Designing a minibinder for a nucleotidyltransferase domain

The target is a polymerase beta nucleotidyltransferase domain-containing protein.

Target sequence: MNAVNLVRIKKIDDELIDYIARLVTEVIAPEKIIVFGSYAYGTPGKESDIDILVIVKESSLPRYKRSIPLYKELSGILIPKDLLVYTEDEIDEWSEVPQSFITTICKKGRVIYEKDKA

Starting binder: DYKFARYQIFRIARRQLRDVFGVDVPPSVKTFSDLRTLLRIYAGKSDNPKAAKKVYEEIREMIDEAEEEQ

A model of the two together, with the target as the first chain:
């Protein structure tokens, strides 16, 4: 997948997901990237968003601003995107709410990138 | 930018309300004041008060952060 085809992308597949993961890692230092929602554990519709949680070790930004650079970097991809950036500490706090969407993402989501653990 | 931040906050709120409460944000809810009111209502009516409180606190904190940037 290359940038020339971004305006015409109509279908989300593994090649596009890998491309998105690479772009995300160029902009932010993720510990983990997880696809959630219909593309991970649902049935995607024709116009479904791709839902992505990016987990970082720390962030100096307010939660709502953390994804702004990601949306800018991915702006050439015209598929609707729902990008969330949470810190590891925030993920731990949400783990106390078993039915929350954060906890569901961590349990059932599709991990598409994990920082080298070697 | 503030317009993008507002869009993102509403997007998170819609997701949280649907996933935790099974409800959609009405189209008439367009301002942070409207959203705060809606969240307060659902937090007070939920059969799962711990989840409701966490959702309310997360979204309220994001709104407060966005408004402090002005």
């Amino acid at each position: 997948m290359n940038a020339v085809n971004l305006v015409r992308i109509k279908k989300i597949d593994d090649e596009l997901i890998d491309y998105i993961a690479r772009l995300v890692t160029e902009v932010i230092a993720p510990e983990k990237i997880i696809v959630f929602g219909s593309y991970a554990y649902g049935t995607p519709g024709k116009e479904s968003d791709i839902d992505i949680l990016v987990i970082v070790k720390e962030s100096s930004l307010p939660r709502y601003k953390r994804s702004i650079p990601l949306y800018k970097e991915l702006s050439g991809i015209l598929i609707p995107k729902d990008l969330l950036v949470y810190t590891e500490d925030e993920i731990d706090e949400w783990s106390e709410v078993p039915q929350s969407f954060i906890t569901t993402i961590c349990k059932k989501g599709r991990v598409i990138y994990e920082k080298d653990k070697a | 930018d503030y317009k993008f931040a507002r869009y993102q906050i509403f997007r998170i709120a819609r997701r949280q309300l649907r996933d935790v409460f099974g409800v959609d944000v009405p189209p008439s809810v367009k301002t942070f004041s409207d959203l705060r009111t809606l969240l307060r209502i659902y937090a007070g009516k939920s059969d799962n008060p711990k989840a409701a409180k966490k959702v309310y606190e997360e979204i309220r904190e994001m709104i407060d952060e966005a408004e402090e940037e002005q």

All structures and outcomes here are model predictions, untested by experiment.

1. We begin with Lys54→Tyr/Glu65→Ala in the binder's third helix, where Lys54 rests against target Trp94 and Val97, and Glu65 against target Pro62. The variant is predicted to destabilize the complex relative to the parent sequence, our best design at any given point. No reliable binding arrangement emerges, and either edit could be responsible.

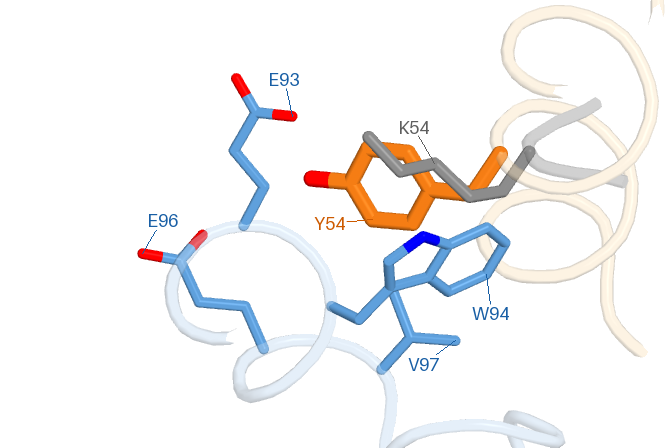
Lys54→Tyr near target Glu93, Trp94, Glu96 and Val97, with the old side chain gray, the new one orange and target residues blue. Throughout, dashed lines are the polar contacts of just the one model drawn; the discussion ignores those that don't recur across predictions.

2. In the first helix, Ile9→Met replaces a branched side chain that leans on target Tyr64. The variant comes out behind in the prediction. Its placement on the target is uncertain; perhaps flexible methionine supports the aromatic ring less well than compact isoleucine.

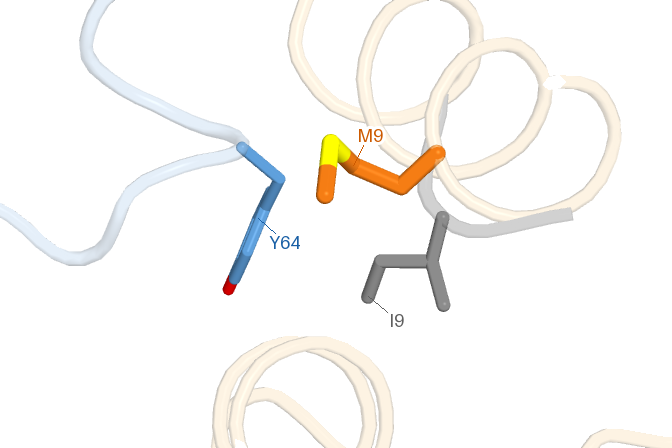
Ile9→Met beside target Tyr64.

3. Phe4→Met changes the first-helix residue that covers target Ile68. The edit is predicted to be tolerated, without gain, so Phe4 stays. Methionine still meets Ile68, suggesting that another hydrophobic group can serve here. Elsewhere, binder Glu58 gains bonds to target Arg63 and Trp94, while binder Arg11 and Ile12 lose some packing.

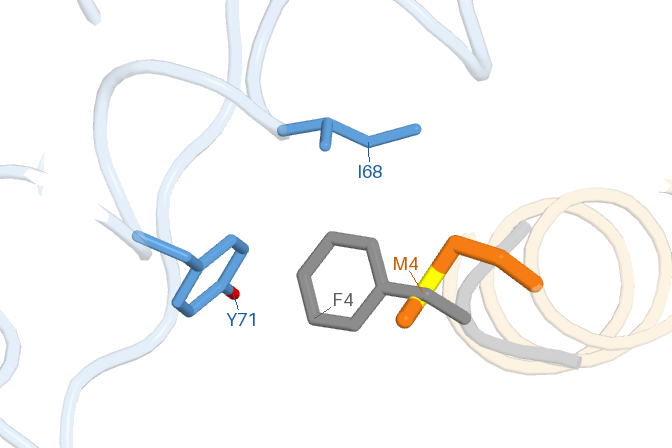
Phe4→Met with target Ile68 and Tyr71.

4. Next, Glu65→Trp puts a large aromatic ring where glutamate meets target Pro62. This is predicted to be damaging. The model cannot place the binder convincingly. Target Arg63 and Lys65 make this neighborhood positive, so losing the acid may matter, as may the added bulk.

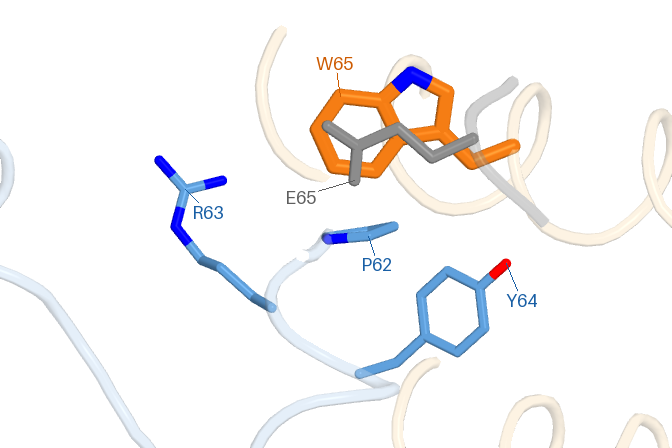
Glu65→Trp near target Pro62, Arg63 and Tyr64.

5. Arg11→Pro alters a first-helix residue lying against target Asp82. The edit is predicted to diminish binding. No dependable complex forms in the model. Proline removes a positive charge beside an acid and lacks the backbone hydrogen a helix needs, and both probably hurt.

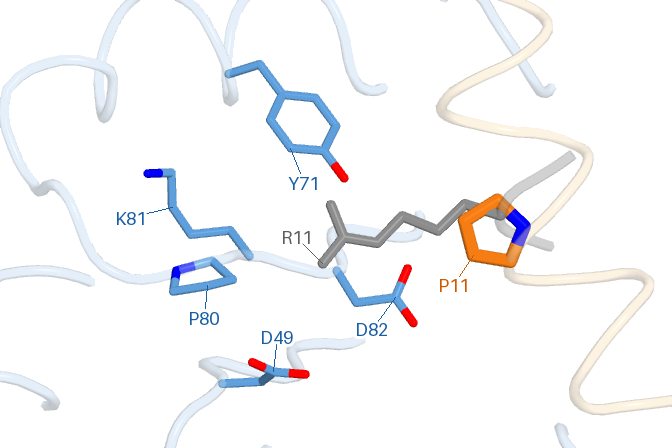
Arg11→Pro near target Tyr71, Lys81 and Asp82.

6. In Gln8→Arg/Glu65→Leu, the first-helix glutamine only grazes target Tyr64, Ser67 and Tyr71, while the glutamate contacts target Pro62. The pair scores below the parent sequence. The binder's position is again unresolved. Removing the acid at 65 is a recurring suspect, but the arginine may contribute.

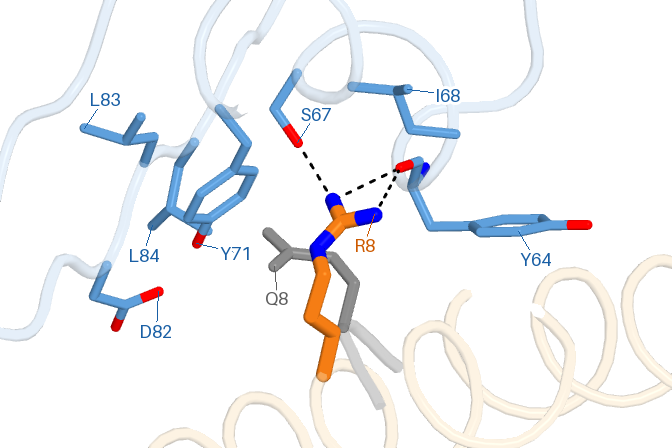
Gln8→Arg near target Tyr64, Ser67, Tyr71 and Leu84.

7. Lys54→Pro/Glu65→Asp changes the lysine over target Trp94 and Val97 and shortens the acid beside target Pro62. Together they are predicted to destabilize the complex. There are no trustworthy contacts to inspect. Proline within the third helix is the likelier cause, although this variant cannot separate the edits.

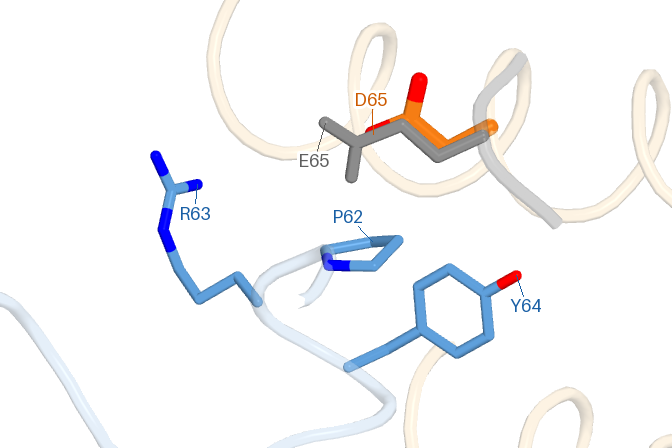
Glu65→Asp near target Pro62, Arg63 and Tyr64.

8. Met62→Phe/Glu65→Trp brings aromatic rings to the third-helix positions touching target Arg63 and Pro62, respectively. The prediction puts this variant behind. It finds no clear seat on the target. Since tryptophan at 65 is already unfavorable alone, we learn only that phenylalanine does not rescue it.

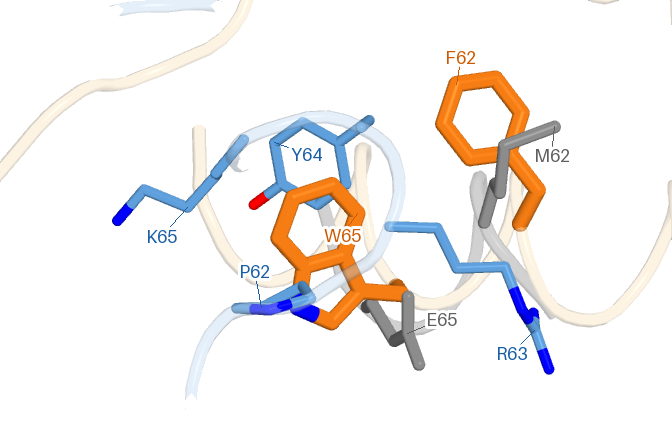
Met62→Phe/Glu65→Trp with target Pro62, Arg63, Tyr64 and Lys65.

9. Now Lys54→Tyr appears alone, at the position facing target Trp94 and Val97. It scores level with the parent sequence, which keeps its lysine. Tyrosine preserves both contacts and reaches target Glu93, so a ring can apparently substitute for lysine's hydrocarbon stem. That points to Glu65→Ala, alone or in combination, as the trouble in variant 1.

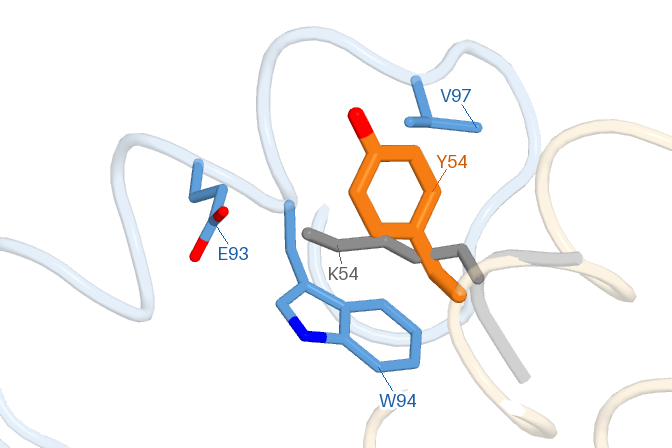
Lys54→Tyr with target Glu93, Trp94 and Val97.

10. Met62→Asp puts a short acid in place of the methionine lying along target Arg63. It is predicted to boost binding and joins the parent sequence. Aspartate forms a salt bridge with Arg63 and touches target Tyr64. Binder Glu58 and Ala66 also gain hydrogen bonds to the target. The likely lesson is that this arginine is better met with an opposite charge than with hydrophobic contact alone.

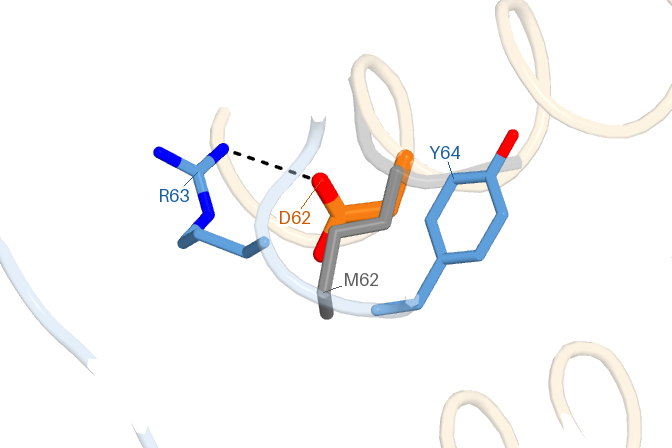
Met62→Asp with target Arg63 and Tyr64.

11. Gln8→Tyr enlarges a first-helix residue that by now rests on target Tyr64. This variant comes out ahead in the prediction, and we carry it forward. Tyrosine keeps Tyr64 and extends to target Ser67 and Leu84, plausibly covering surface that glutamine leaves open. The gain comes even though binder Ile9 and Asp62 lose touch with Tyr64, and binder Val55 with target Trp94.

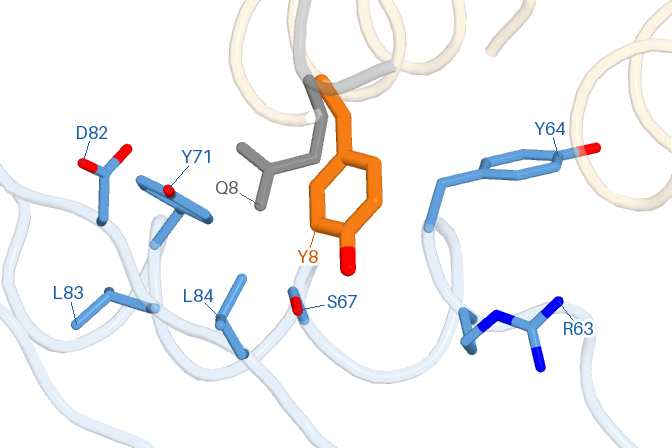
Gln8→Tyr among target Arg63, Tyr64, Ser67 and Leu84.

12. Consider Tyr7→Lys/Lys50→Tyr. Binder Tyr7 just brushes target Lys81, while Lys50, in the third helix, hydrogen-bonds to the backbone of target Glu96 and touches Val97. The predicted effect is neutral, and neither edit is kept. Lys7 has no lasting target contact, while Tyr50 hydrogen-bonds to Glu96 and lies against both it and Val97. One workable set of contacts seems to replace another.

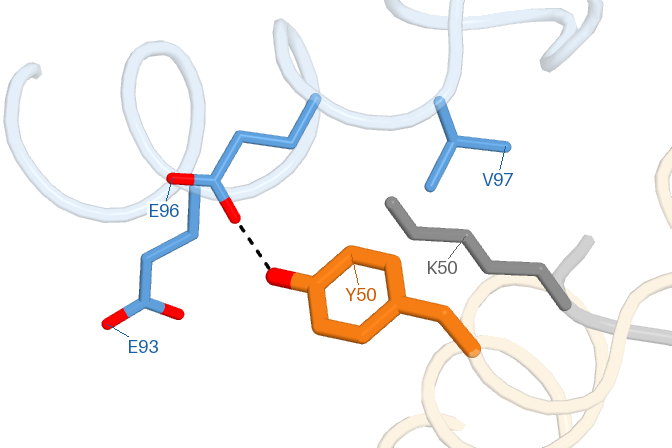
Lys50→Tyr with target Glu93, Glu96 and Val97.

13. Gln16→Ser shortens the first-helix side chain resting on target Phe101. The edit is predicted to weaken the complex. Serine hardly reaches the ring, and binder Lys50 loses its hold on target Glu96 and Val97. Glutamine's length therefore seems useful: even a polar residue can supply packing.

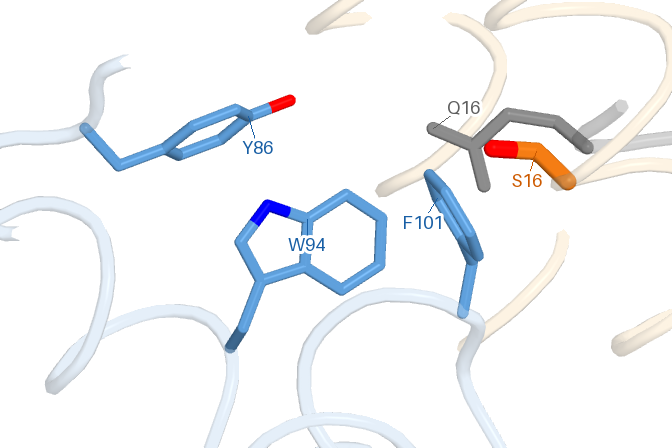
Gln16→Ser near target Tyr86, Trp94 and Phe101.

14. Tyr8→Gln/Arg11→Lys changes the binder ring spanning target Tyr64, Ser67 and Leu84, along with the arginine now salt-bridged to target Asp82. The variant scores below the parent sequence. Gln8 retains only Tyr64, whereas Lys11 keeps the bridge and hydrogen-bonds to target Tyr71. Given variant 11, losing the tyrosine is the more probable cause.

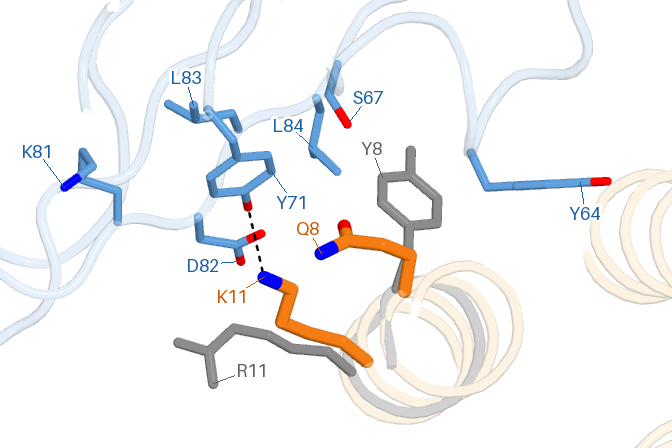
Tyr8→Gln/Arg11→Lys near target Tyr64, Ser67, Tyr71, Asp82 and Leu84.

15. At the end of the third helix, Glu69→Pro removes a hydrogen bond to target Tyr64 and a salt bridge to target Lys65. The change is predicted to be tolerated but brings no advantage, so glutamate remains. Proline makes no persistent target contact. Helix ends often fray, which may explain why both the lost bonds and the proline cost so little.

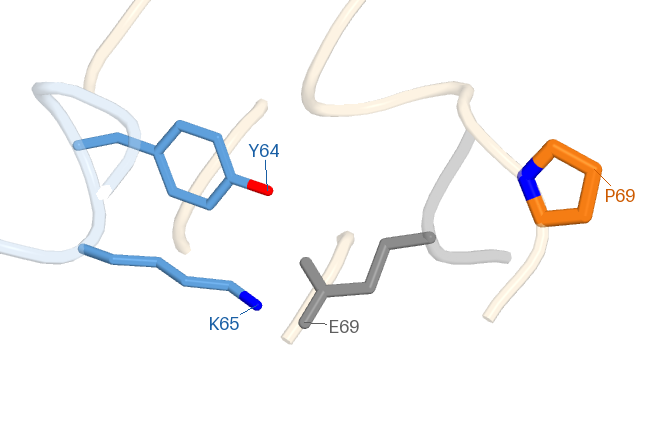
Glu69→Pro with target Tyr64 and Lys65.

16. Asp1→Ser/Glu65→Asp pairs an edit at the binder's tip, which has no regular target contact, with a shorter acid against target Pro62. The combination is predicted to be advantageous, and both edits enter the parent sequence. Ser1 stays clear of the target, Asp65 still meets Pro62, and binder Phe4 picks up target Tyr64. These contacts do not really explain the gain or assign it to either edit. Aspartate is acceptable at 65 here, reinforcing our suspicion of proline in variant 7.

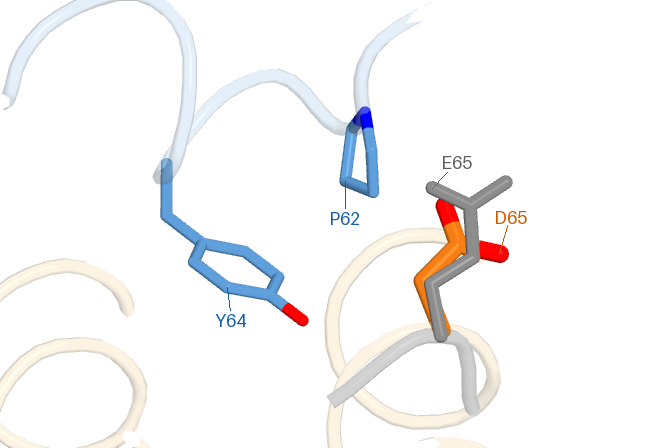
Glu65→Asp with target Pro62 and Tyr64.

17. With Asp19→Ala/Glu57→Asp, we change a first-helix acid against target Phe101 and a third-helix acid with no consistent target contact. The pair is predicted to stabilize the complex and is adopted. Ala19 touches target Ser100 as well as Phe101, binder Gln16 gains a hydrogen bond to the Phe101 backbone, and binder Ala51 meets target Val97. Asp57 remains outside the interface. Removing a charge beside a hydrophobic ring may allow a closer fit, though neither edit is tried alone.

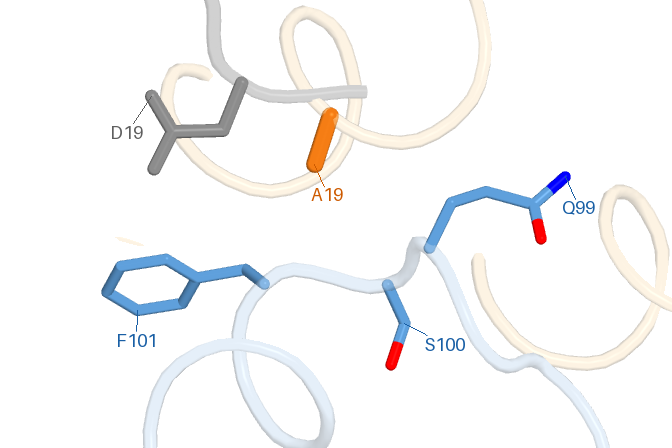
Asp19→Ala with target Gln99, Ser100 and Phe101.

18. Arg11→Lys acts on a first-helix residue that now both hydrogen-bonds to target Tyr71 and salt-bridges to target Asp82. Predicted binding is about unchanged, and arginine stays. Lysine keeps the bridge and its packing against Asp82 but loses the Tyr71 bond, suggesting that the charge matters more. This also supports blaming Tyr8→Gln in variant 14.

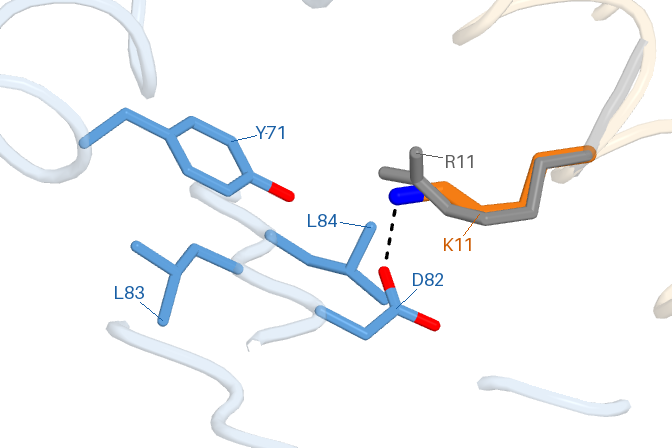
Arg11→Lys with target Tyr71, Asp82, Leu83 and Leu84.

The best design is variant 17, carrying Asp1→Ser/Gln8→Tyr/Asp19→Ala/Glu57→Asp/Met62→Asp/Glu65→Asp. It scores far above the starting binder in the prediction, with a confidently modelled interface.

Final binder: SYKFARYYIFRIARRQLRAVFGVDVPPSVKTFSDLRTLLRIYAGKSDNPKAAKKVYDEIREDIDDAEEEQ

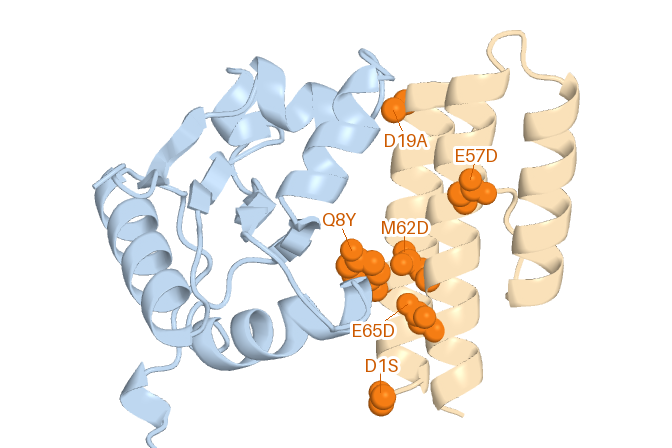
The final complex, with the target pale blue, the binder pale orange and side chains that differ from the start as orange spheres.

So what does this target want? Along the binder's first helix, the predictions favor a hydrophobic residue at 4 against target Ile68, tyrosine at 8 across target Arg63, Tyr64 and Leu84, and isoleucine over methionine at 9. They favor arginine or lysine at 11 for target Asp82. Binder Arg15 also bridges to target Asp51 and Asp82, though it is never varied. Around target Phe101, they favor glutamine's reach at 16 and, less certainly, a small uncharged residue at 19.

Along the third helix, the predictions favor acids facing the target's Pro62–Arg63 stretch: aspartate at 62, and aspartate or glutamate at 65. Binder Glu61 adds a salt bridge to target Arg63, and binder Glu58 hydrogen-bonds to target Tyr86 and Trp94, both without being varied. Binder positions 50 and 54 cover the target's Glu93–Val97 patch, where lysine or tyrosine appears to serve.

The predictions argue against proline inside either contacting helix, shortening binder Gln16 to serine, and trading the acid at binder position 65 for a hydrophobic side chain.